Researcher: The target is an ankyrin repeat domain-containing protein from Bacteroidota: MLQYPPKILMAFGETFEDNEKIQNWLLKNGYPELAALSSAIRGSEEAVKWLIANRFPHLAVLDGAIDNDPKAYAWLKKNDMDFLITFAEACNNKLPALKLLAENKLDIFVHLAQKIIKFRDNKTFDYHKIHF

The starting binder is a nanobody, numbered sequentially along its chain: QVQLQESGGGLVEAGGSLRLSCLGSGLTSTLNAMGWFRQAPGKEREFVASIRTGTGATNYADSVKGRFTISRDNAKNTVYLQMSSLKPEDTAVYYCAGQVRKHIYVWGQGTQVTVSS

Structure prediction before any mutation:
Amino acid sequence: MLQYPPKILMAFGETFEDNEKIQNWLLKNGYPELAALSSAIRGSEEAVKWLIANRFPHLAVLDGAIDNDPKAYAWLKKNDMDFLITFAEACNNKLPALKLLAENKLDIFVHLAQKIIKFRDNKTFDYHKIHF
Amino acid sequence: QVQLQESGGGLVEAGGSLRLSCLGSGLTSTLNAMGWFRQAPGKEREFVASIRTGTGATNYADSVKGRFTISRDNAKNTVYLQMSSLKPEDTAVYYCAGQVRKHIYVWGQGTQVTVSS
Repeated sequence: MLQYPPKILMAFGETFEDNEKIQNWLLKNGYPELAALSSAIRGSEEAVKWLIANRFPHLAVLDGAIDNDPKAYAWLKKNDMDFLITFAEACNNKLPALKLLAENKLDIFVHLAQKIIKFRDNKTFDYHKIHF
Repeated sequence: QVQLQESGGGLVEAGGSLRLSCLGSGLTSTLNAMGWFRQAPGKEREFVASIRTGTGATNYADSVKGRFTISRDNAKNTVYLQMSSLKPEDTAVYYCAGQVRKHIYVWGQGTQVTVSS
């Protein structure tokens, strides 16, 4: 995720505000994996399968870590993906992770984590509405 | 591994108040959220209220907004549902739920709430 331009990361963050136009723009303009990652974080199991099938397993696993799956954290640790671990922890409102991102001048990822937190905080976990 | 136990249900007159409790055991800190669902006879189970782990953000079904308040005591591993201005249509079995992951839930056994007119 560190390789994406700041403008693309900002657009990715806007997808958590239910912005379908920005979602479609990412999909059509060379960033389908970020569109899929947004859909996965927002509940799509199909998007997770797409990420795996299209050679983005680290993004599929990042979604799992954001969802507090211990197997996802173990996979990231085994593959030396410390940044993705820190970002997933920030998305779970872990203050040490948020501070570490800010201290390393990765404020865009603090902003992204806050967008994801806000999305999940406003989402009901209605049993009948939880699907892809 | 996580187990949930509801208490505090009962019979109450319309306009009355009741507080439900949900005691968690096990690793409740691993839950993404805790909350309440209810099921009236012959109806589907419906969302009532939730509270997010970490941020403490709350969400309510429209039918209970302004009347019900969810809260959590992290030290006691307990989630509460304070119900006020109760109506006969609030009559249901109330279930405590824990969201393990987006698509995985743990459920309590339920507690009956009956609101008489």

How does it sit?

Modeller: All structures and binding changes here are computed predictions, not measurements. The binder's Ala33, Phe37, Phe47, Ser50, Gln99 and Tyr105 gather around Phe125 in a target loop. CDR2 lies against target Asp121, while CDR1 and CDR3 meet an acidic patch around target Asp67.

Researcher: Binder Asn59 hydrogen-bonds to the backbone of target Asp121 and touches Asn122; binder Arg101 rests against target Asp67 and Asp69. Would N59A/R101Y hurt how this binder sticks?

Modeller: Yes, it's predicted to hurt badly compared with the start. No reliable pose emerges. Losing a hydrogen bond and losing a positive charge beside acidic residues could both contribute.

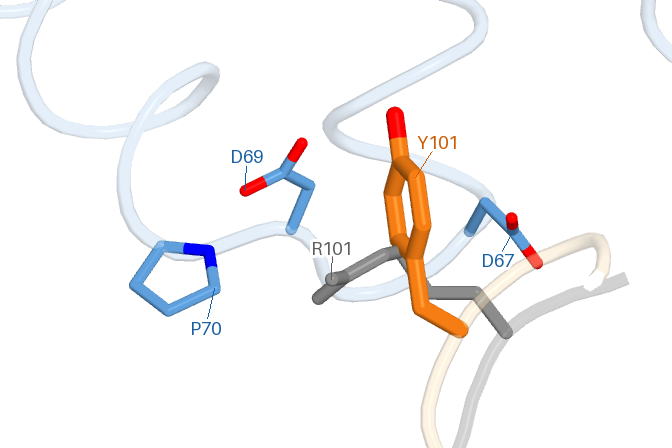
R101Y overlaid on the earlier pose, with the old side chain gray, the new one orange, and target Asp67, Asp69 and Pro70 blue. Dashes in these pictures mark polar contacts in a single prediction; the description keeps to bonds found in a majority of the models.

Researcher: Binder Gly35 grazes target Phe125, and binder Tyr105 lies against target Phe125 and Ile130. Is G35Q/Y105Q expected to keep, gain or lose binding?

Modeller: Likely to lose a great deal. The binder cannot be placed confidently. Both mutations put polar amides near a hydrophobic ring, which may be unfavorable, but their effects can't be separated.

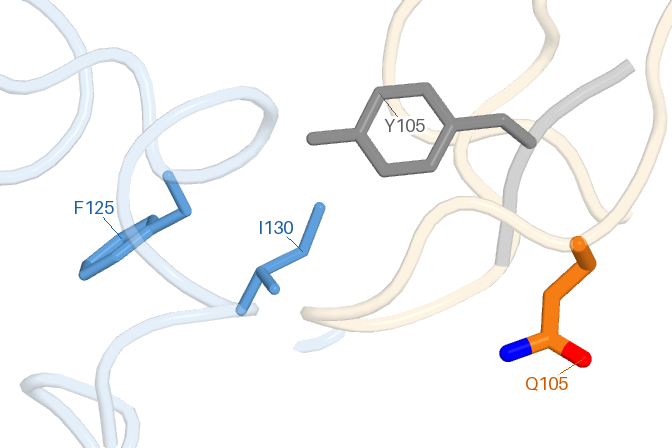
Y105Q with target Phe125 and Ile130.

Researcher: Binder Lys102 forms a salt bridge with target Asp63 and hydrogen bonds with target Ala40 and Asp67. N59S/K102N/Y105I replaces it along with the Asn59 and Tyr105 just discussed. How would you characterise the impact on the bound state?

Modeller: It is predicted to be strongly destabilised, with no trustworthy pose. Short, neutral asparagine cannot keep the salt bridge, which is one plausible cause.

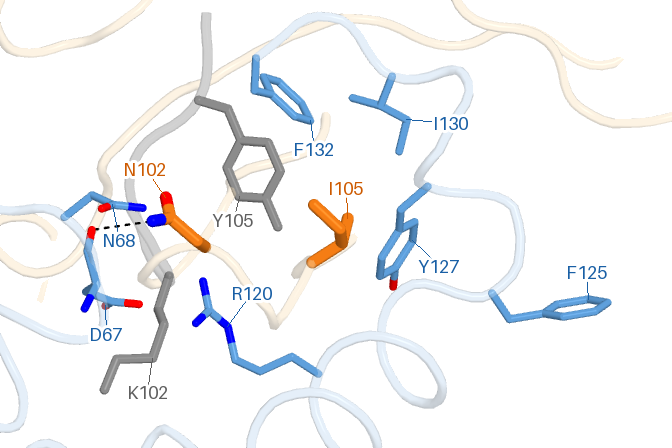
K102N/Y105I with target Asp67, Asn68, Phe125 and Ile130 among the residues shown.

Researcher: Quick sanity check on N59D/Y105G, again changing the binder's contacts with target Asp121, Phe125 and Ile130: gain, loss, or wash?

Modeller: A large predicted loss. Without a dependable pose, I can only infer why: aspartate cannot donate asparagine's hydrogen bond and may repel target Asp121, while glycine leaves no side chain for packing.

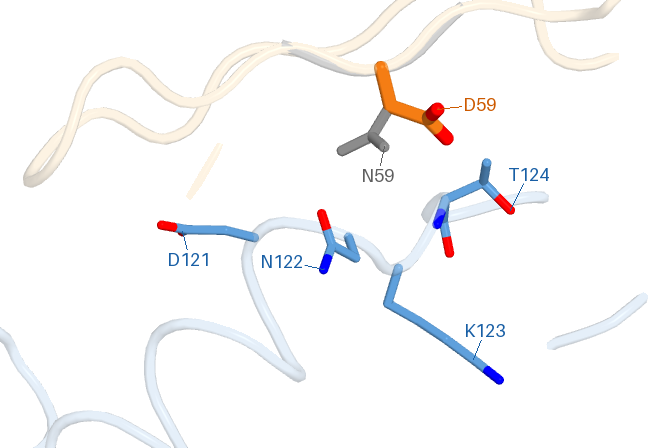
N59D overlaid on the earlier pose, with target Asp121, Asn122, Lys123 and Thr124.

Researcher: Binder Gly35 and Ala97 only brush target Phe125. Would G35R/A97V hurt binding?

Modeller: Yes, it's predicted to hurt. Binder Arg35 now presses against target Phe125, but binder Ser50 and Gln99 lose that contact, and Val97 finds no steady partner. The extra bulk may displace the ring from its neighbours.

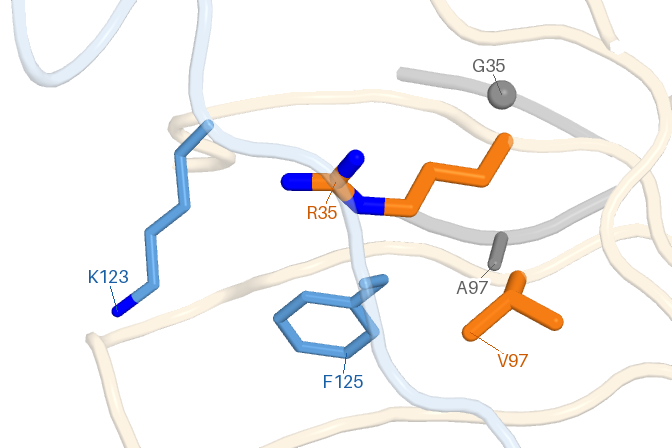
G35R/A97V with target Lys123 and Phe125.

Researcher: Binder Ala57 touches target Asp121, and binder Lys102 pairs with target Asp63. Should A57L/K102D keep, gain or lose binding?

Modeller: It is expected to lose heavily, and no convincing pose is found. Reversing the charge beside target Asp63 and Asp67 probably causes repulsion, though the larger leucine may also matter.

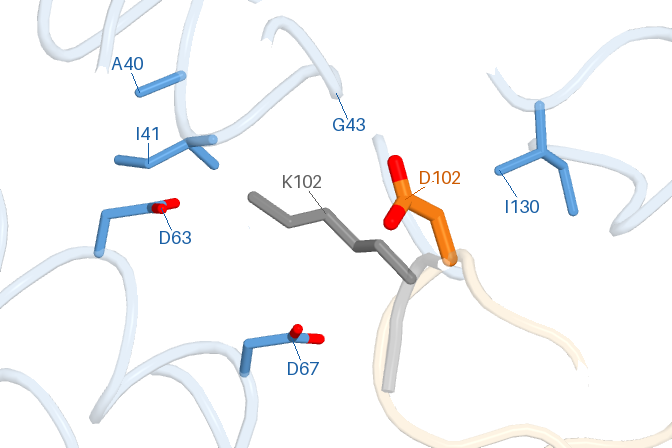
K102D overlaid on the earlier pose, with target Ala40, Asp63, Asp67 and nearby residues.

Researcher: Binder Ser29 has no lasting target contact, while binder Ala33 and Gln99 both touch target Phe125. What does S29D/A33M/Q99E do to the bound state?

Modeller: It is stabilised in the prediction, and this variant replaces the start as the running best. Binder Met33 reaches target Thr124 as well as Phe125. Binder Arg52 gives up packing against target Asp121 and hydrogen-bonds to the backbones of target Arg120 and Lys123. Binder Asp29 stays unengaged, and Glu99 sits near the like charge of target Asp67. The added contacts may outweigh that repulsion, but no single mutation can take the credit.

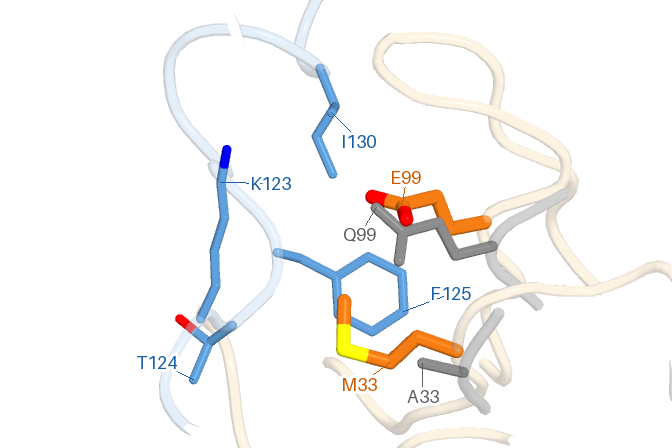
A33M/Q99E with target Lys123, Thr124, Phe125 and Ile130.

Researcher: Binder Asn32 hydrogen-bonds to target Asp67 and Asn68, and binder Tyr105 still covers target Phe125 and Ile130. N32D/Y105D on the running best: gain, loss, or wash?

Modeller: Loss, predicted to be severe. The pose is unresolved, but one new carboxylate would face an acidic patch and the other a hydrophobic surface, both plausibly costly.

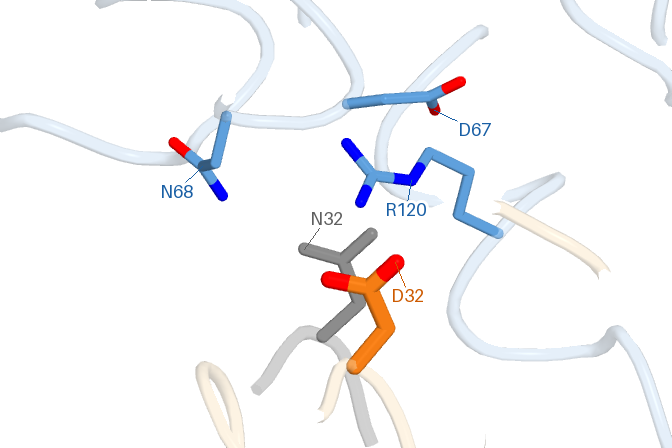
N32D with target Asp67, Asn68 and Arg120.

Researcher: Binder Asn59 bonds to target Asp121's backbone and now touches Thr124. Binder Gly98 skims target Phe125, and binder Arg101 lies along target Asp67 and Asp69. Would N59S/G98S/R101W hurt binding?

Modeller: Yes, it's predicted to hurt greatly, leaving no credible pose. Serine may be too short for the backbone bond, and tryptophan brings uncharged bulk to an acidic patch. The share due to G98S is unknown.

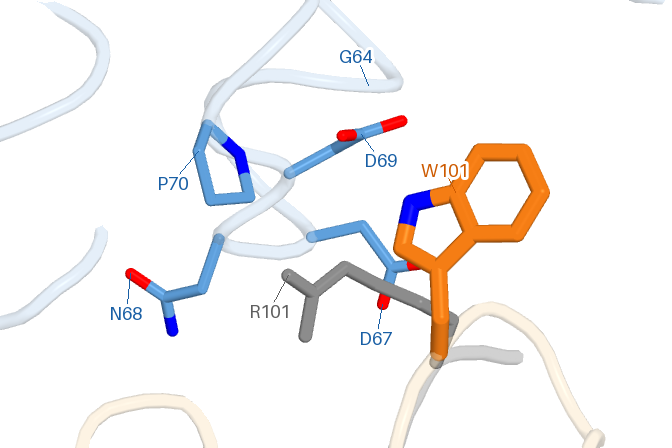
R101W overlaid on the earlier pose, with target Gly64, Asp67, Asn68, Asp69 and Pro70.

Researcher: Binder Gly54 hardly reaches target Asn93. Binder His103 hydrogen-bonds to the backbone of target Gly43 and leans on Glu45. Is G54S/H103Y expected to keep, gain or lose binding?

Modeller: Likely to gain, and both mutations join the running best. Binder Ser54 hydrogen-bonds through its backbone to target Asn93. Binder Tyr103 keeps the histidine's contacts and adds a hydrogen bond to target Lys129. Target Tyr127 gains a bond from binder Glu44 but loses its packing with binder Phe37. The new polar contacts may explain the gain, though this round doesn't separate the mutations.

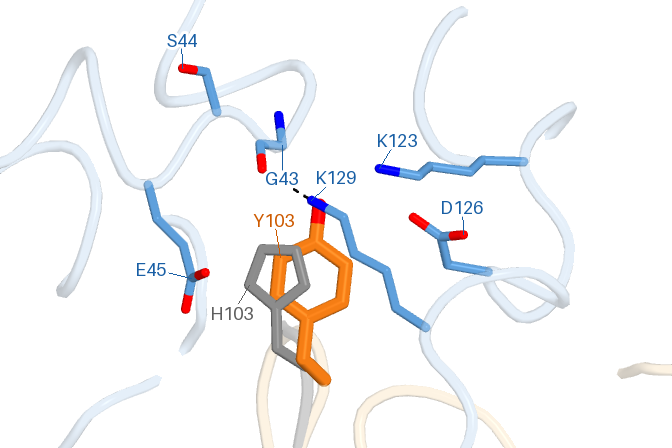
H103Y with target Gly43, Glu45, Lys129 and surrounding residues.

Researcher: Binder Met33 spans target Thr124 and Phe125. Binder Tyr105, besides its packing, now hydrogen-bonds to target Asp126's backbone. How would you characterise the impact of M33I/Y105F?

Modeller: The modelled bound state is destabilised. Binder Ile33 touches target Phe125 but misses Thr124. Binder Phe105 keeps the packing but lacks the hydroxyl, and the backbone bond goes, as does binder Glu44's bond to target Tyr127. These losses apparently outweigh the packing regained at binder Arg52 and Glu99.

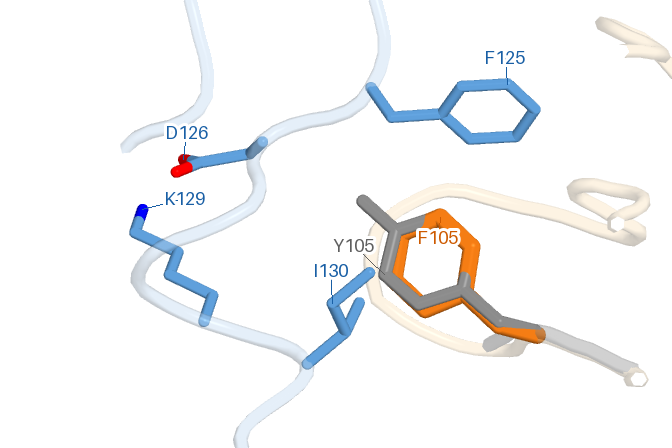
Y105F with target Phe125, Asp126, Lys129 and Ile130.

Researcher: Binder Gly35 lightly touches target Phe125, and binder Ser54 has its backbone bond to target Asn93. Quick check on G35A/S54T: gain, loss, or wash?

Modeller: A large computed loss. Binder Ala35 meets target Phe125, and binder Thr54 keeps the bond while touching target Asn92. Yet despite extra framework packing on target Tyr127, the binder loses Met33's contact with target Thr124 and its hydrogen bonds to target Tyr127 and Lys129. Small additions of bulk may shift the wider interface.

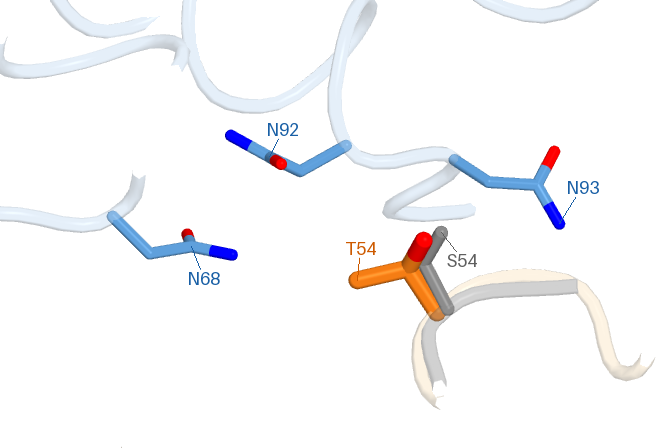
S54T with target Asn68, Asn92 and Asn93.

Researcher: S54T/K102N changes that same serine and the binder lysine that holds target Ala40, Asp63 and Asp67. Would it hurt how the binder sticks?

Modeller: Yes, it's predicted to hurt a lot. Binder Asn102 retains target Asp67 and bonds to target Lys123, but the salt bridge and the bond to target Ala40 disappear. Binder Thr54 loses its backbone bond, and binder Tyr103 its bond to target Lys129. Lysine's reach and charge seem hard to replace, although threonine may share the blame.

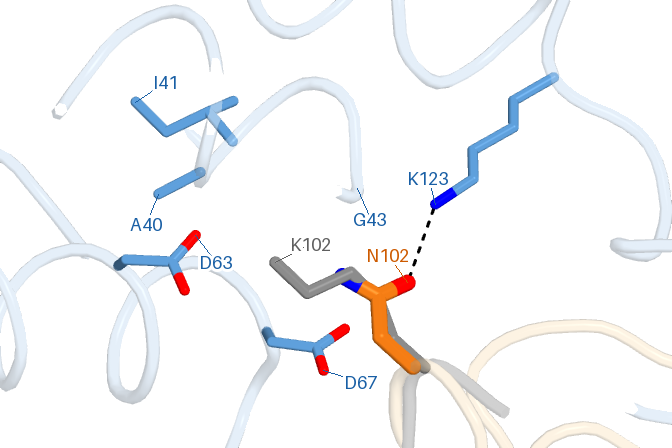
K102N with target Ala40, Ile41, Gly43, Asp63, Asp67 and Lys123.

Researcher: Binder Tyr103 bonds to target Gly43 and Lys129. Binder Tyr105 contacts target Phe125, Asp126 and Ile130. How does Y103H/Y105T affect the bound state?

Modeller: It is predicted to be stabilised, making this the running best. The restored binder His103 keeps target Gly43 and Glu45 but not Lys129, and binder Thr105 touches only target Phe125. Binder Glu44 and Trp107 also lose contacts, while binder Arg101 gains a salt bridge with target Asp69. Smaller side chains might let CDR3 settle better, but the contacts, mostly losses, don't fully explain the gain.

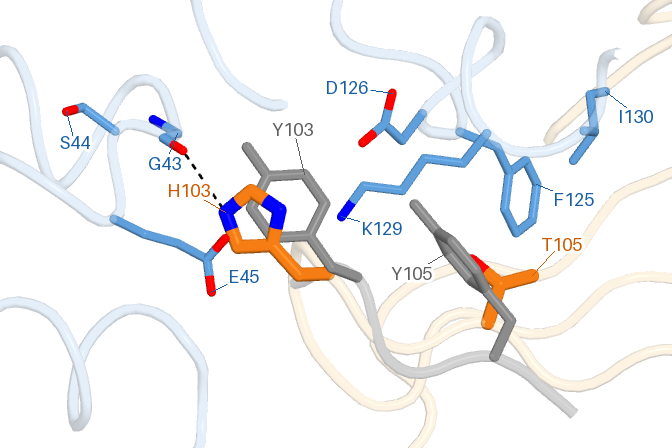
Y103H/Y105T with target Gly43, Glu45, Phe125, Lys129 and their neighbours.

Researcher: Binder Ser54 now touches target Asn92 while bonding to Asn93, and binder Thr105 rests on target Phe125. S54T/T105D: gain, loss, or wash?

Modeller: Loss, and a large one by prediction. Binder Thr54 drops the backbone bond, and binder Asp105 has no stable contact. Target Asp67 gains a salt bridge with binder Lys102 but loses hydrogen bonds to that residue's backbone and to binder Asn32. A carboxylate probably suits target Phe125 poorly, though neither mutation is isolated.

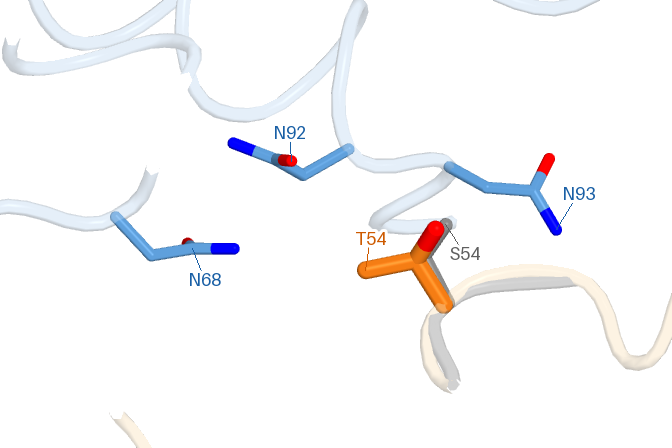
S54T beside target Asn68, Asn92 and Asn93.

Researcher: Which design comes out best overall?

Modeller: The one carrying S29D/A33M/G54S/Q99E/Y105T, predicted to bind far better than the start, with a confidently modelled interface: QVQLQESGGGLVEAGGSLRLSCLGSGLTDTLNMMGWFRQAPGKEREFVASIRTSTGATNYADSVKGRFTISRDNAKNTVYLQMSSLKPEDTAVYYCAGEVRKHITVWGQGTQVTVSS

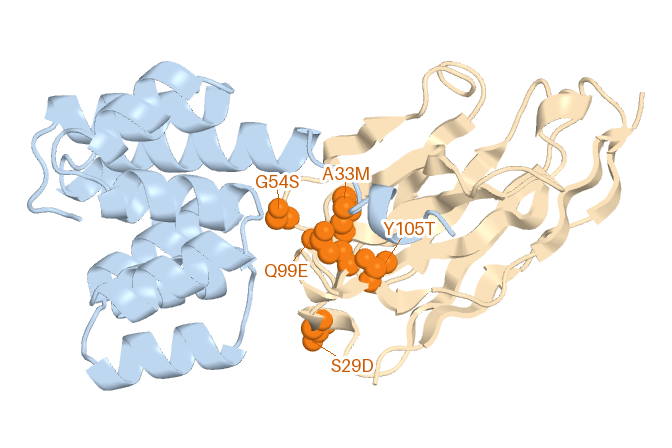
The whole final complex, with the target pale blue, the binder pale orange, and side chains that differ from the start as orange spheres.

Researcher: What does this target want from a binder?

Modeller: The predictions favor a snug, largely hydrophobic cradle for target Thr124, Phe125 and Tyr127, built from binder Met33, Phe37 and Phe47, with small residues at 35, 50 and 97. Binder position 105 needn't be aromatic, since threonine serves alongside His103.

At the target's acidic Asp63, Asp67 and Asp69, they favor long, positive side chains, binder Arg101 and Lys102, plus the neutral amide of Asn32. In CDR2, they favor Ser54 beside target Asn93, with binder Arg52, Thr55 and Asn59 hydrogen-bonding around target Arg120 and Asp121.

They disfavor designs that enlarge binder Gly35, replace Asn59, remove the charge at 101 or 102, or put threonine at 54 or aspartate at 32 or 105. Every round combines mutations, so each preference for a single position remains an inference.